The target was stonustoxin subunit beta, possibly one domain of it.

Target sequence: MAVDACGLTLDPNTAHTLLSLSGDHRKGMKVKKDRSYPDHPERFTHRHQVLCREGLTGRCYWEVEREGTVEIGVTYRGITRRGGNAENTLGQNDKSWCLNCSDGHYVAYYNFISTVIHLPPPFSTRVGVYLDRPAGSLSFYRVSPGVGESSDTLTHIHTFSTTFTQEDLLPAFRFYSCDTSLSLCGL

Starting binder sequence: EEEIEDFSEEEIAEAMLKILVPMYLKNKNQEVFAYNTIYDVLDEFEIDDSDDNIKALKKIFKKELGVELEKYSDSFFIVSVNSKFEDYVKKELQ

Structure prediction before any mutation:
């Protein structure tokens, strides 16, 4: 697989006010105390979600490290931001695709359709995502660290197959419980 | 911070229906299907995710909608529905 690493950062203008972002915009965490960010047209007002700033083109691979249960996916930029409804919730519309990630199981969501995927131990908190826009595929992998100088192992979780339009696609994330977090990994 | 008592059970049940009806229909009208979170309702009403609030919501959904939620992970539930829920689905499709 030709890996085309994408330099990604979280876009603070999109983050719900209960999401704290690190200074380098590579880590997000759901916190108990509202951060009270200023209003912004791109901010999710009700869903605890954040987008990356960078648009995805061609073939892109990125890895996310999580603590707790999070959703990892992509969305068209046109997903709505204000209110708490299906049109602004990852996996509850035809503009977004995501994987709910926990220990040992994952749930793929698209347009209210759910698929439960179980993987046996050993568990991992690192997820790899591969977008191939020309092929119309979005794939998710469990990433298990190599020992010593051994390479990491990728275990396939799920692939969405679709025809992507020309609209901008952005990585997207959803948080649930306080103190859950995710980090965009350096590759 | 809002409290669950600040809202009627009907308001809360209707919010859940907006999520569950399309999920039920899209998952081939299955009696049991996967549901990713009770958090959609918590977020809509700006209610925190304390154990007491989650327990109260599950009680309302069972009573008002005939919907049983079994926790599968921190944010993921298996949903079971009965004929009361199916009657609501028919009404929503009118």

Every structure and every change in binding described here was predicted by computation, and none was measured.

## N36R + D40A

The first parent was the starting design. Its Asn36, on helix 2, hydrogen-bonded to target Glu71 and packed against target Tyr109. Asp40, one turn further on, held target Arg174 in a salt bridge, hydrogen-bonded to target Gln92 and lay against target Arg47. In the event of N36R + D40A, affinity for the target would probably decrease, and by a large margin, so the parent stayed. Arg36 formed a salt bridge with Glu71 and reached Tyr176, but it also sat near Arg174, while Ala40 held nothing steadily. Losing an acid beside Arg174 and adding a positive charge there probably both counted.

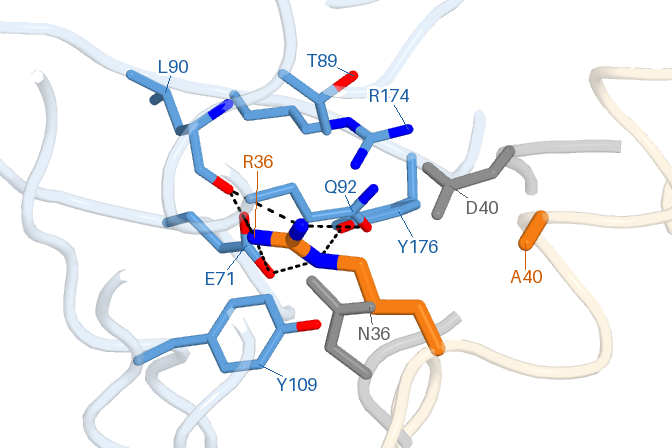
N36R and D40A, with the old side chains in gray, the new ones in orange and target residues including Glu71, Gln92, Arg174 and Tyr176 in blue. Throughout, dashed lines are the polar contacts of just the one model drawn; the text counts only contacts that most of the models share.

## P22L + A34V + Y39G

In the parent, Pro22 on helix 1 packed against target Phe112, and the backbone of Ala34, in a loop, hydrogen-bonded to target Ser114. Tyr39 on helix 2 packed on target Tyr176 and hydrogen-bonded to Ser177. The combined change was predicted to hurt binding badly, and it was dropped. Leu22 kept Phe112, and Val34 found target Val107 and Val116, but Gly39 made no steady contact. The missing aromatic ring at 39 is a likely cause, though the three substitutions were not separated.

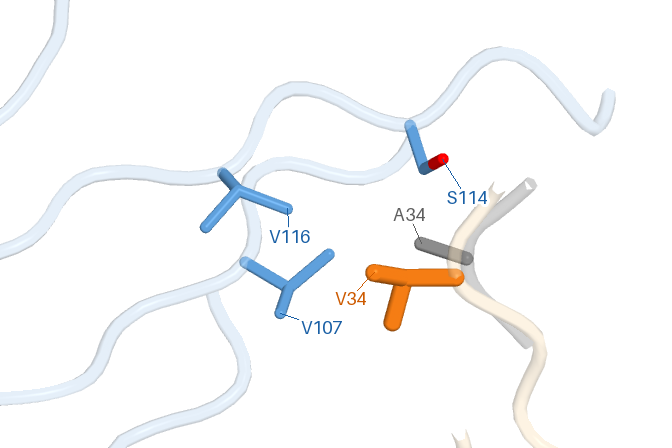
A34V beside target Val107, Ser114 and Val116.

## N36P + Y39D

Here the same parent gave up Asn36, with its bond to target Glu71 and its packing on Tyr109, and Tyr39, with its contacts to target Tyr176 and Ser177. Where N36P + Y39D was made, the binder's predicted affinity slipped a long way, and the parent stood. Pro36 still lay on Tyr109 but lost Glu71. Asp39 gained a salt bridge with target Arg174 and kept some packing on Tyr176. The new charge pair apparently did not repay the polar contacts lost at both positions.

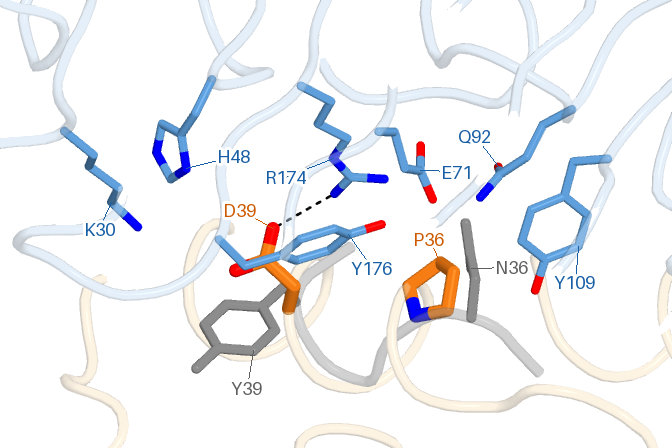
N36P and Y39D near target Glu71, Tyr109, Arg174 and Tyr176.

## D40N + D43N + E46N

Asp40 and Asp43, both on helix 2, each formed a salt bridge with target Arg174. Asp40 also engaged target Arg47 and Gln92, and Asp43 packed on target His48. Glu46, in the loop that follows, only brushed target His46. Predicted affinity following D40N + D43N + E46N turned out lower, and the parent was kept. Asn40 and Asn43 still hydrogen-bonded to Arg174, but Asn46 held nothing steadily. The likely reason is charge: asparagine can hydrogen-bond to arginine but cannot offer it a negative partner.

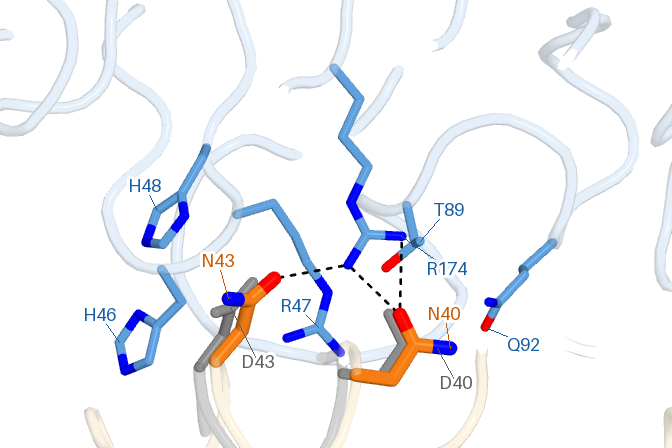
D40N and D43N facing target Arg47, His48, Gln92 and Arg174.

## E44D

Glu44, on helix 2, made only light contact with target His46, Arg47 and Gly84. What E44D did to predicted binding was leave it about as it was, so the substitution was not carried forward. Asp44 formed a salt bridge with Arg47. Elsewhere, however, binder Met23 came off target Phe112 and Lys26 lost its hydrogen bond to target Asn111, which may have offset the gain.

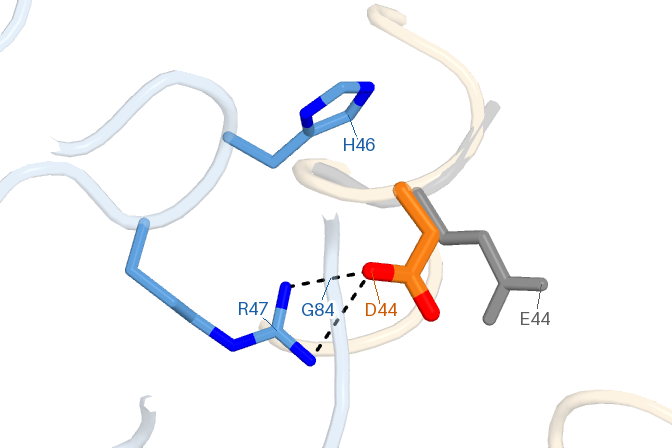
E44D beside target His46, Arg47 and Gly84.

## I19R + E44Q

Ile19, on helix 1, lightly touched target Gln92 and Phe112, while Glu44 again lay loosely near target Arg47 and Gly84. With I19R + E44Q in place, affinity for the target would probably decrease, and the parent remained. Arg19 hydrogen-bonded to the backbone of Gly84 but came close to Arg47, and Gln44 packed on Gly84. Together the substitutions added a positive charge and removed a negative one near a target arginine, which plausibly explains the loss.

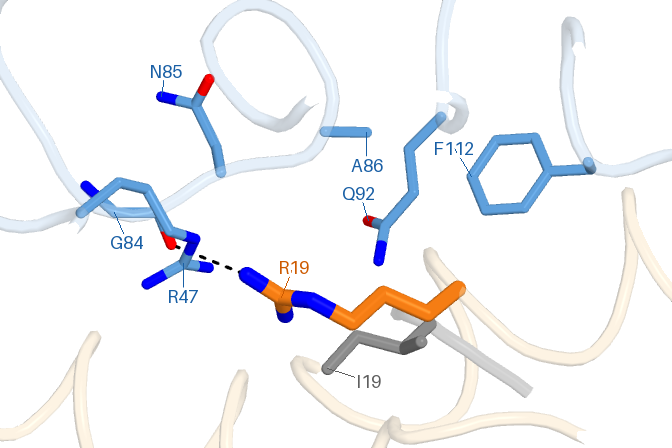
I19R near target Arg47, Gly84, Gln92 and Phe112.

## P22F + D49M + S73D

Pro22 packed on target Phe112. The other two residues sat in loops with light contacts: Asp49 at target Tyr176, Ser177 and Cys178, and Ser73 at target Ser102 and His105. This triple change was predicted to hurt binding severely, and it went no further. Phe22 kept Phe112, Asp73 touched the same residues as lightly as before, and Met49 lost its contacts. The binder also shifted on the target, and Tyr39 lost its bond to Ser177. These contacts do not single out a cause.

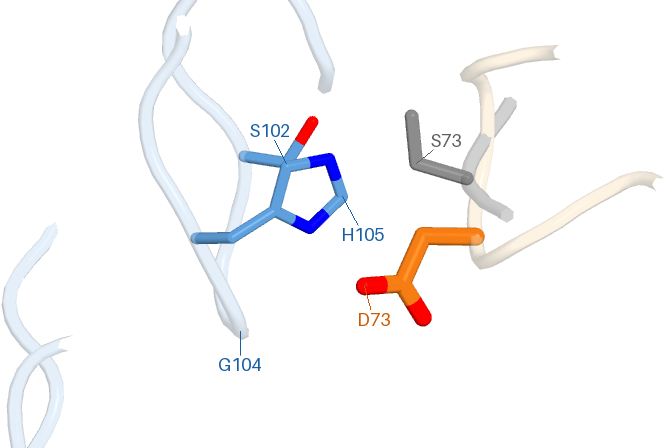
S73D near target Ser102, Gly104 and His105.

## S75R

Ser75, on strand 2, packed against target Tyr176. Where S75R was made, the binder's predicted affinity slipped, and the parent was retained. Arg75 packed on target Thr69 and hydrogen-bonded to Ser177. At the same time Tyr39 lost its own bond to Ser177, and Lys26 came off target Phe112. A long, charged side chain in place of a small one may have disturbed its neighbors more than its new contacts were worth.

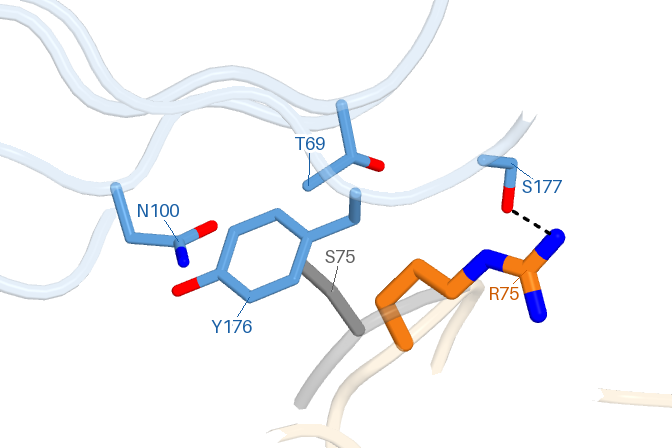
S75R near target Thr69, Asn100, Tyr176 and Ser177.

## F77Y

Phe77, also on strand 2, had no steady contact with the target. Predicted affinity following F77Y turned out higher, and this variant became the new parent. Tyr77 made no steady contact either. The differences lay elsewhere: binder Tyr35 now packed on target Tyr109, the backbone of Ala34 bonded to that same tyrosine, and Glu46 packed on target His46. Nothing at position 77 itself explains the gain.

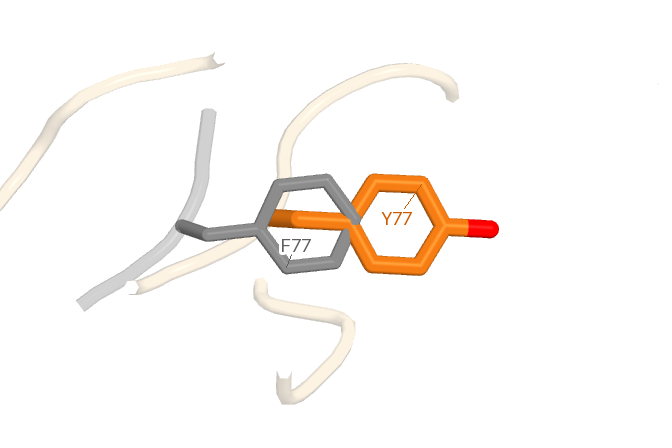
F77Y, with no target residue close enough to be drawn.

## D49E + D74E

In the new parent, two loop acids made light contacts, Asp49 with target Ser177 and Asp74 with target Thr69. What D49E + D74E did to predicted binding was weaken it greatly, so the parent was unchanged. On paper both residues gained: Glu49 formed a salt bridge with target Lys30, and Glu74 hydrogen-bonded to Thr69 and Ser177. Meanwhile Ala34 lost its backbone bond to target Tyr109, and Glu46 came away from target His46. Those losses hardly seem enough to account for so large a drop.

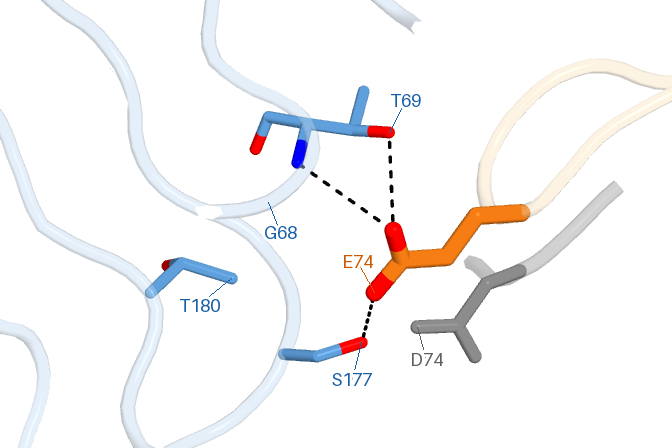
D74E near target Gly68, Thr69, Ser177 and Thr180.

## D40E

Asp40 held target Arg174 in a salt bridge and hydrogen-bonded to target Gln92, and its backbone bonded to target Arg47. With D40E, affinity for the target would probably decrease, again by a large margin, and the parent stayed. Glu40 kept Arg174 and Gln92 and added a salt bridge with Arg47, but Asp43 lost its packing on target His48 and Glu46 let go of target His46. The charge was unchanged, so the longer side chain probably fitted this spot less well.

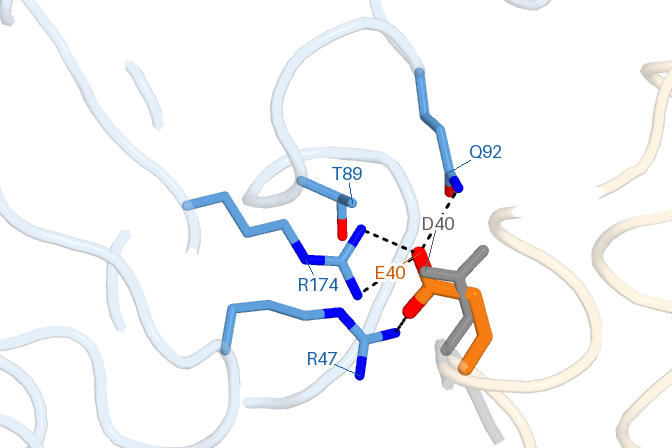
D40E beside target Arg47, Gln92 and Arg174.

## N36L + D43E

In this parent Asn36 packed on target Tyr176, while Asp43 packed on target His48 and paired with Arg174. The N36L + D43E change was predicted to be neutral for binding, and it was not adopted. Leu36 kept Tyr176. Glu43 held His48 and Arg174 and added a salt bridge with target Arg47. Against that, Lys26 lost target Asn111, and both Ala34 and Tyr35 lost target Tyr109, so gains and losses may have balanced.

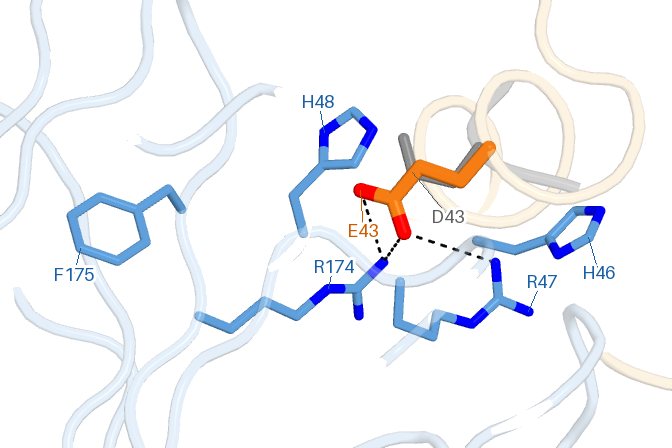
D43E near target Arg47, His48 and Arg174.

## F33N + D43E

The same D43E was paired with a substitution at Phe33, a loop residue without steady target contact. Where F33N + D43E was made, the binder's predicted affinity climbed, and the variant became the parent. Asn33 also touched nothing steadily, whereas Glu43 again bridged both Arg47 and Arg174 on the target. The longer acid's second charge pair probably helped, but any share owed to Asn33 is unresolved.

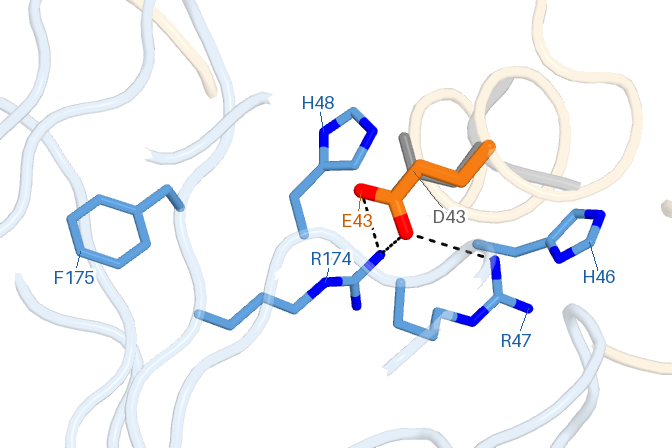
D43E, from the pair with F33N, near target Arg47, His48 and Arg174.

## N36I

Asn36 still packed on target Tyr176. Predicted affinity following N36I turned out lower, and the parent held its place. Ile36 made no steady contact, and Tyr35 moved its packing from target Tyr109 to Val116. Losing the contact with Tyr176 is the likeliest local reason.

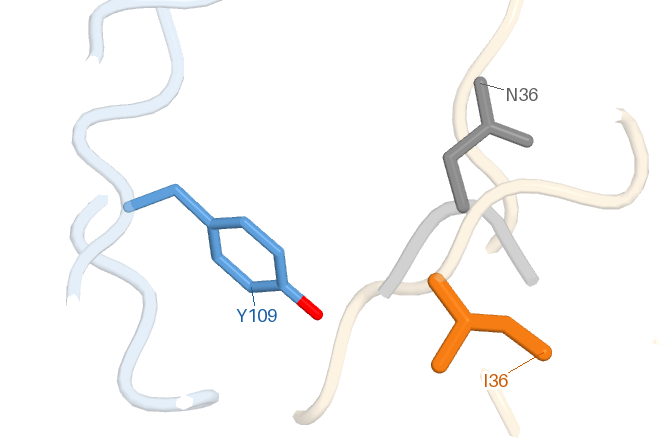
N36I near target Tyr109, with the old binder laid onto the new pose.

## N36G + E43S + Y72R

Asn36 packed on target Tyr176, Glu43 bridged target Arg47 and Arg174, and Tyr72, on strand 1, packed on target His105. What N36G + E43S + Y72R did to predicted binding was weaken it, and the parent was kept. Gly36 made only light contact, Ser43 kept a hydrogen bond to Arg47 but no charge pair, and Arg72 held nothing steadily. The binder also shifted. Lost charge and lost aromatic packing both fit the result, but their shares cannot be told apart.

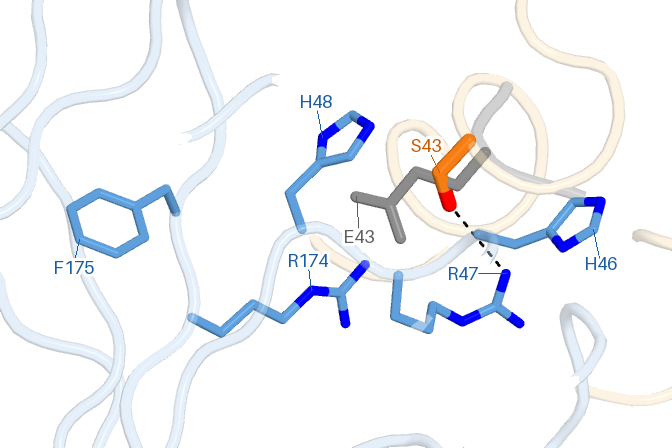
E43S near target Arg47, His48 and Arg174.

## M23F + Y35L + E44D

Met23, on helix 1, packed on target Phe112, and Tyr35, on helix 2, on target Tyr109. Glu44 lightly touched target Arg47 and its neighbors. With M23F + Y35L + E44D, affinity for the target would probably increase, and this variant became the parent. Phe23 packed on Gln92, Tyr109 and Phe112, Leu35 moved to Tyr176, and Asp44 paired with Arg47, all as the binder shifted. The broader aromatic contact at 23 probably contributed. E44D alone had been neutral in an earlier parent.

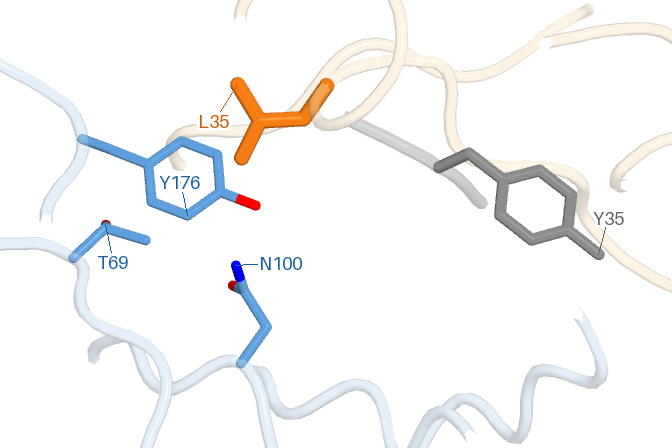
Y35L near target Thr69, Asn100 and Tyr176, with the old binder laid onto the new pose.

## K28G + A34K

Neither loop residue, Lys28 nor Ala34, had a steady target contact in this parent. The K28G + A34K change was predicted to hurt binding, and it was set aside. Gly28 still touched nothing, and Lys34 only grazed target Tyr109. Elsewhere Gln30 lost its bond to the backbone of target Ser114, and Tyr77 lost its packing on target Val116. Those losses fit the result without showing which substitution caused them.

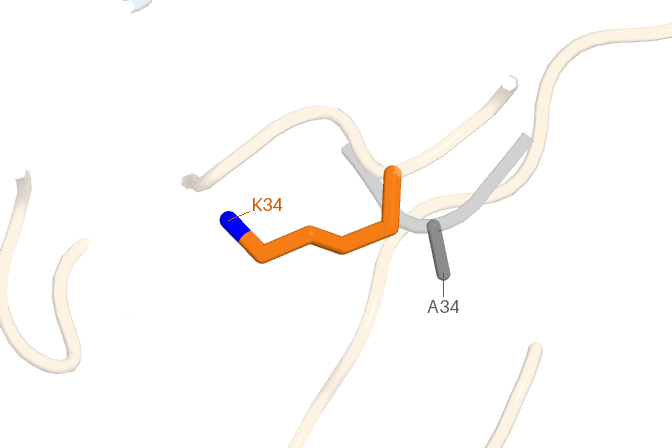
A34K, with no target residue close enough to be drawn.

## F23H + K84L

Phe23 packed on target Gln92, Tyr109 and Phe112, while Lys84, on helix 4, touched nothing. Where F23H + K84L was made, the binder's predicted affinity was about preserved, and the parent stayed. His23 kept Tyr109 and Phe112 but lost Gln92, and Leu84 made no contact. Histidine is also aromatic, which may be why so much of the packing survived.

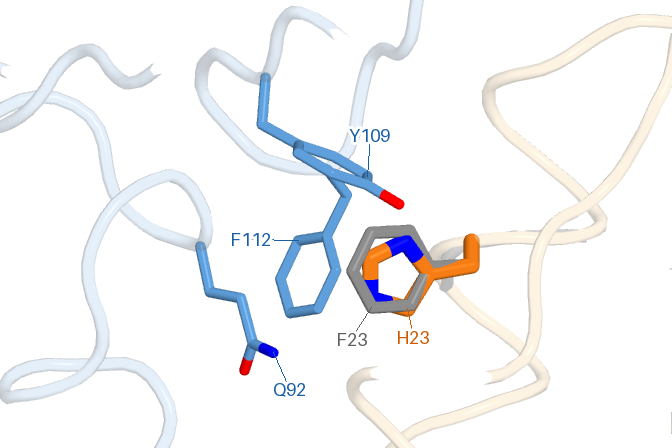
F23H near target Gln92, Tyr109 and Phe112.

## The best design and what the target wants

The best design was the M23F + Y35L + E44D variant, which also carried F77Y, F33N and D43E. Its predicted binding was far stronger than that of the starting design.

Final binder sequence: EEEIEDFSEEEIAEAMLKILVPFYLKNKNQEVNALNTIYDVLEDFEIDDSDDNIKALKKIFKKELGVELEKYSDSFYIVSVNSKFEDYVKKELQ

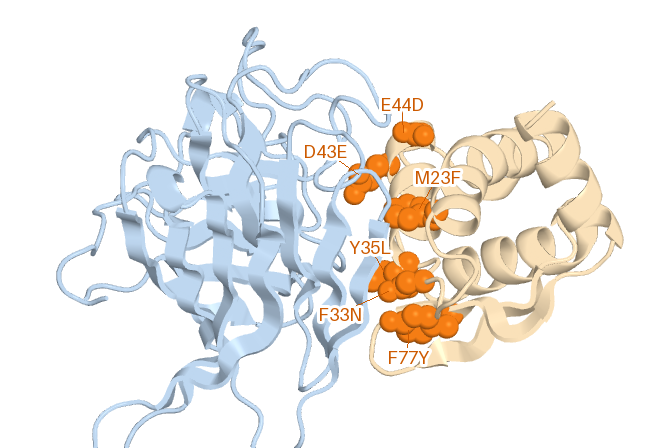
The whole final complex, target in pale blue and binder in pale orange, with side chains that differ from the start as orange spheres.

The predictions favor negative charge on helix 2 facing target Arg47 and Arg174. Position 40 wants aspartate specifically, since glutamate alone cost a great deal. Position 43 appears to suit glutamate, and Asp44 can add a pair with Arg47. Positive charge near these arginines is best avoided.

Around target Phe112 and Tyr109, position 23 favors an aromatic side chain. Tyr39 is best kept for target Tyr176, as both variants that replaced it fell far, though always alongside other changes. Asn36 is the safest choice at its position: isoleucine alone was worse, and leucine was no better than neutral in a pair. Position 75 should stay small.

Two cautions remain. The loop acids Asp49 and Asp74 are best left alone, because lengthening both was costly despite new contacts. And F77Y helped for reasons the contacts do not show, so a fuller list of contacts is no guarantee of stronger predicted binding.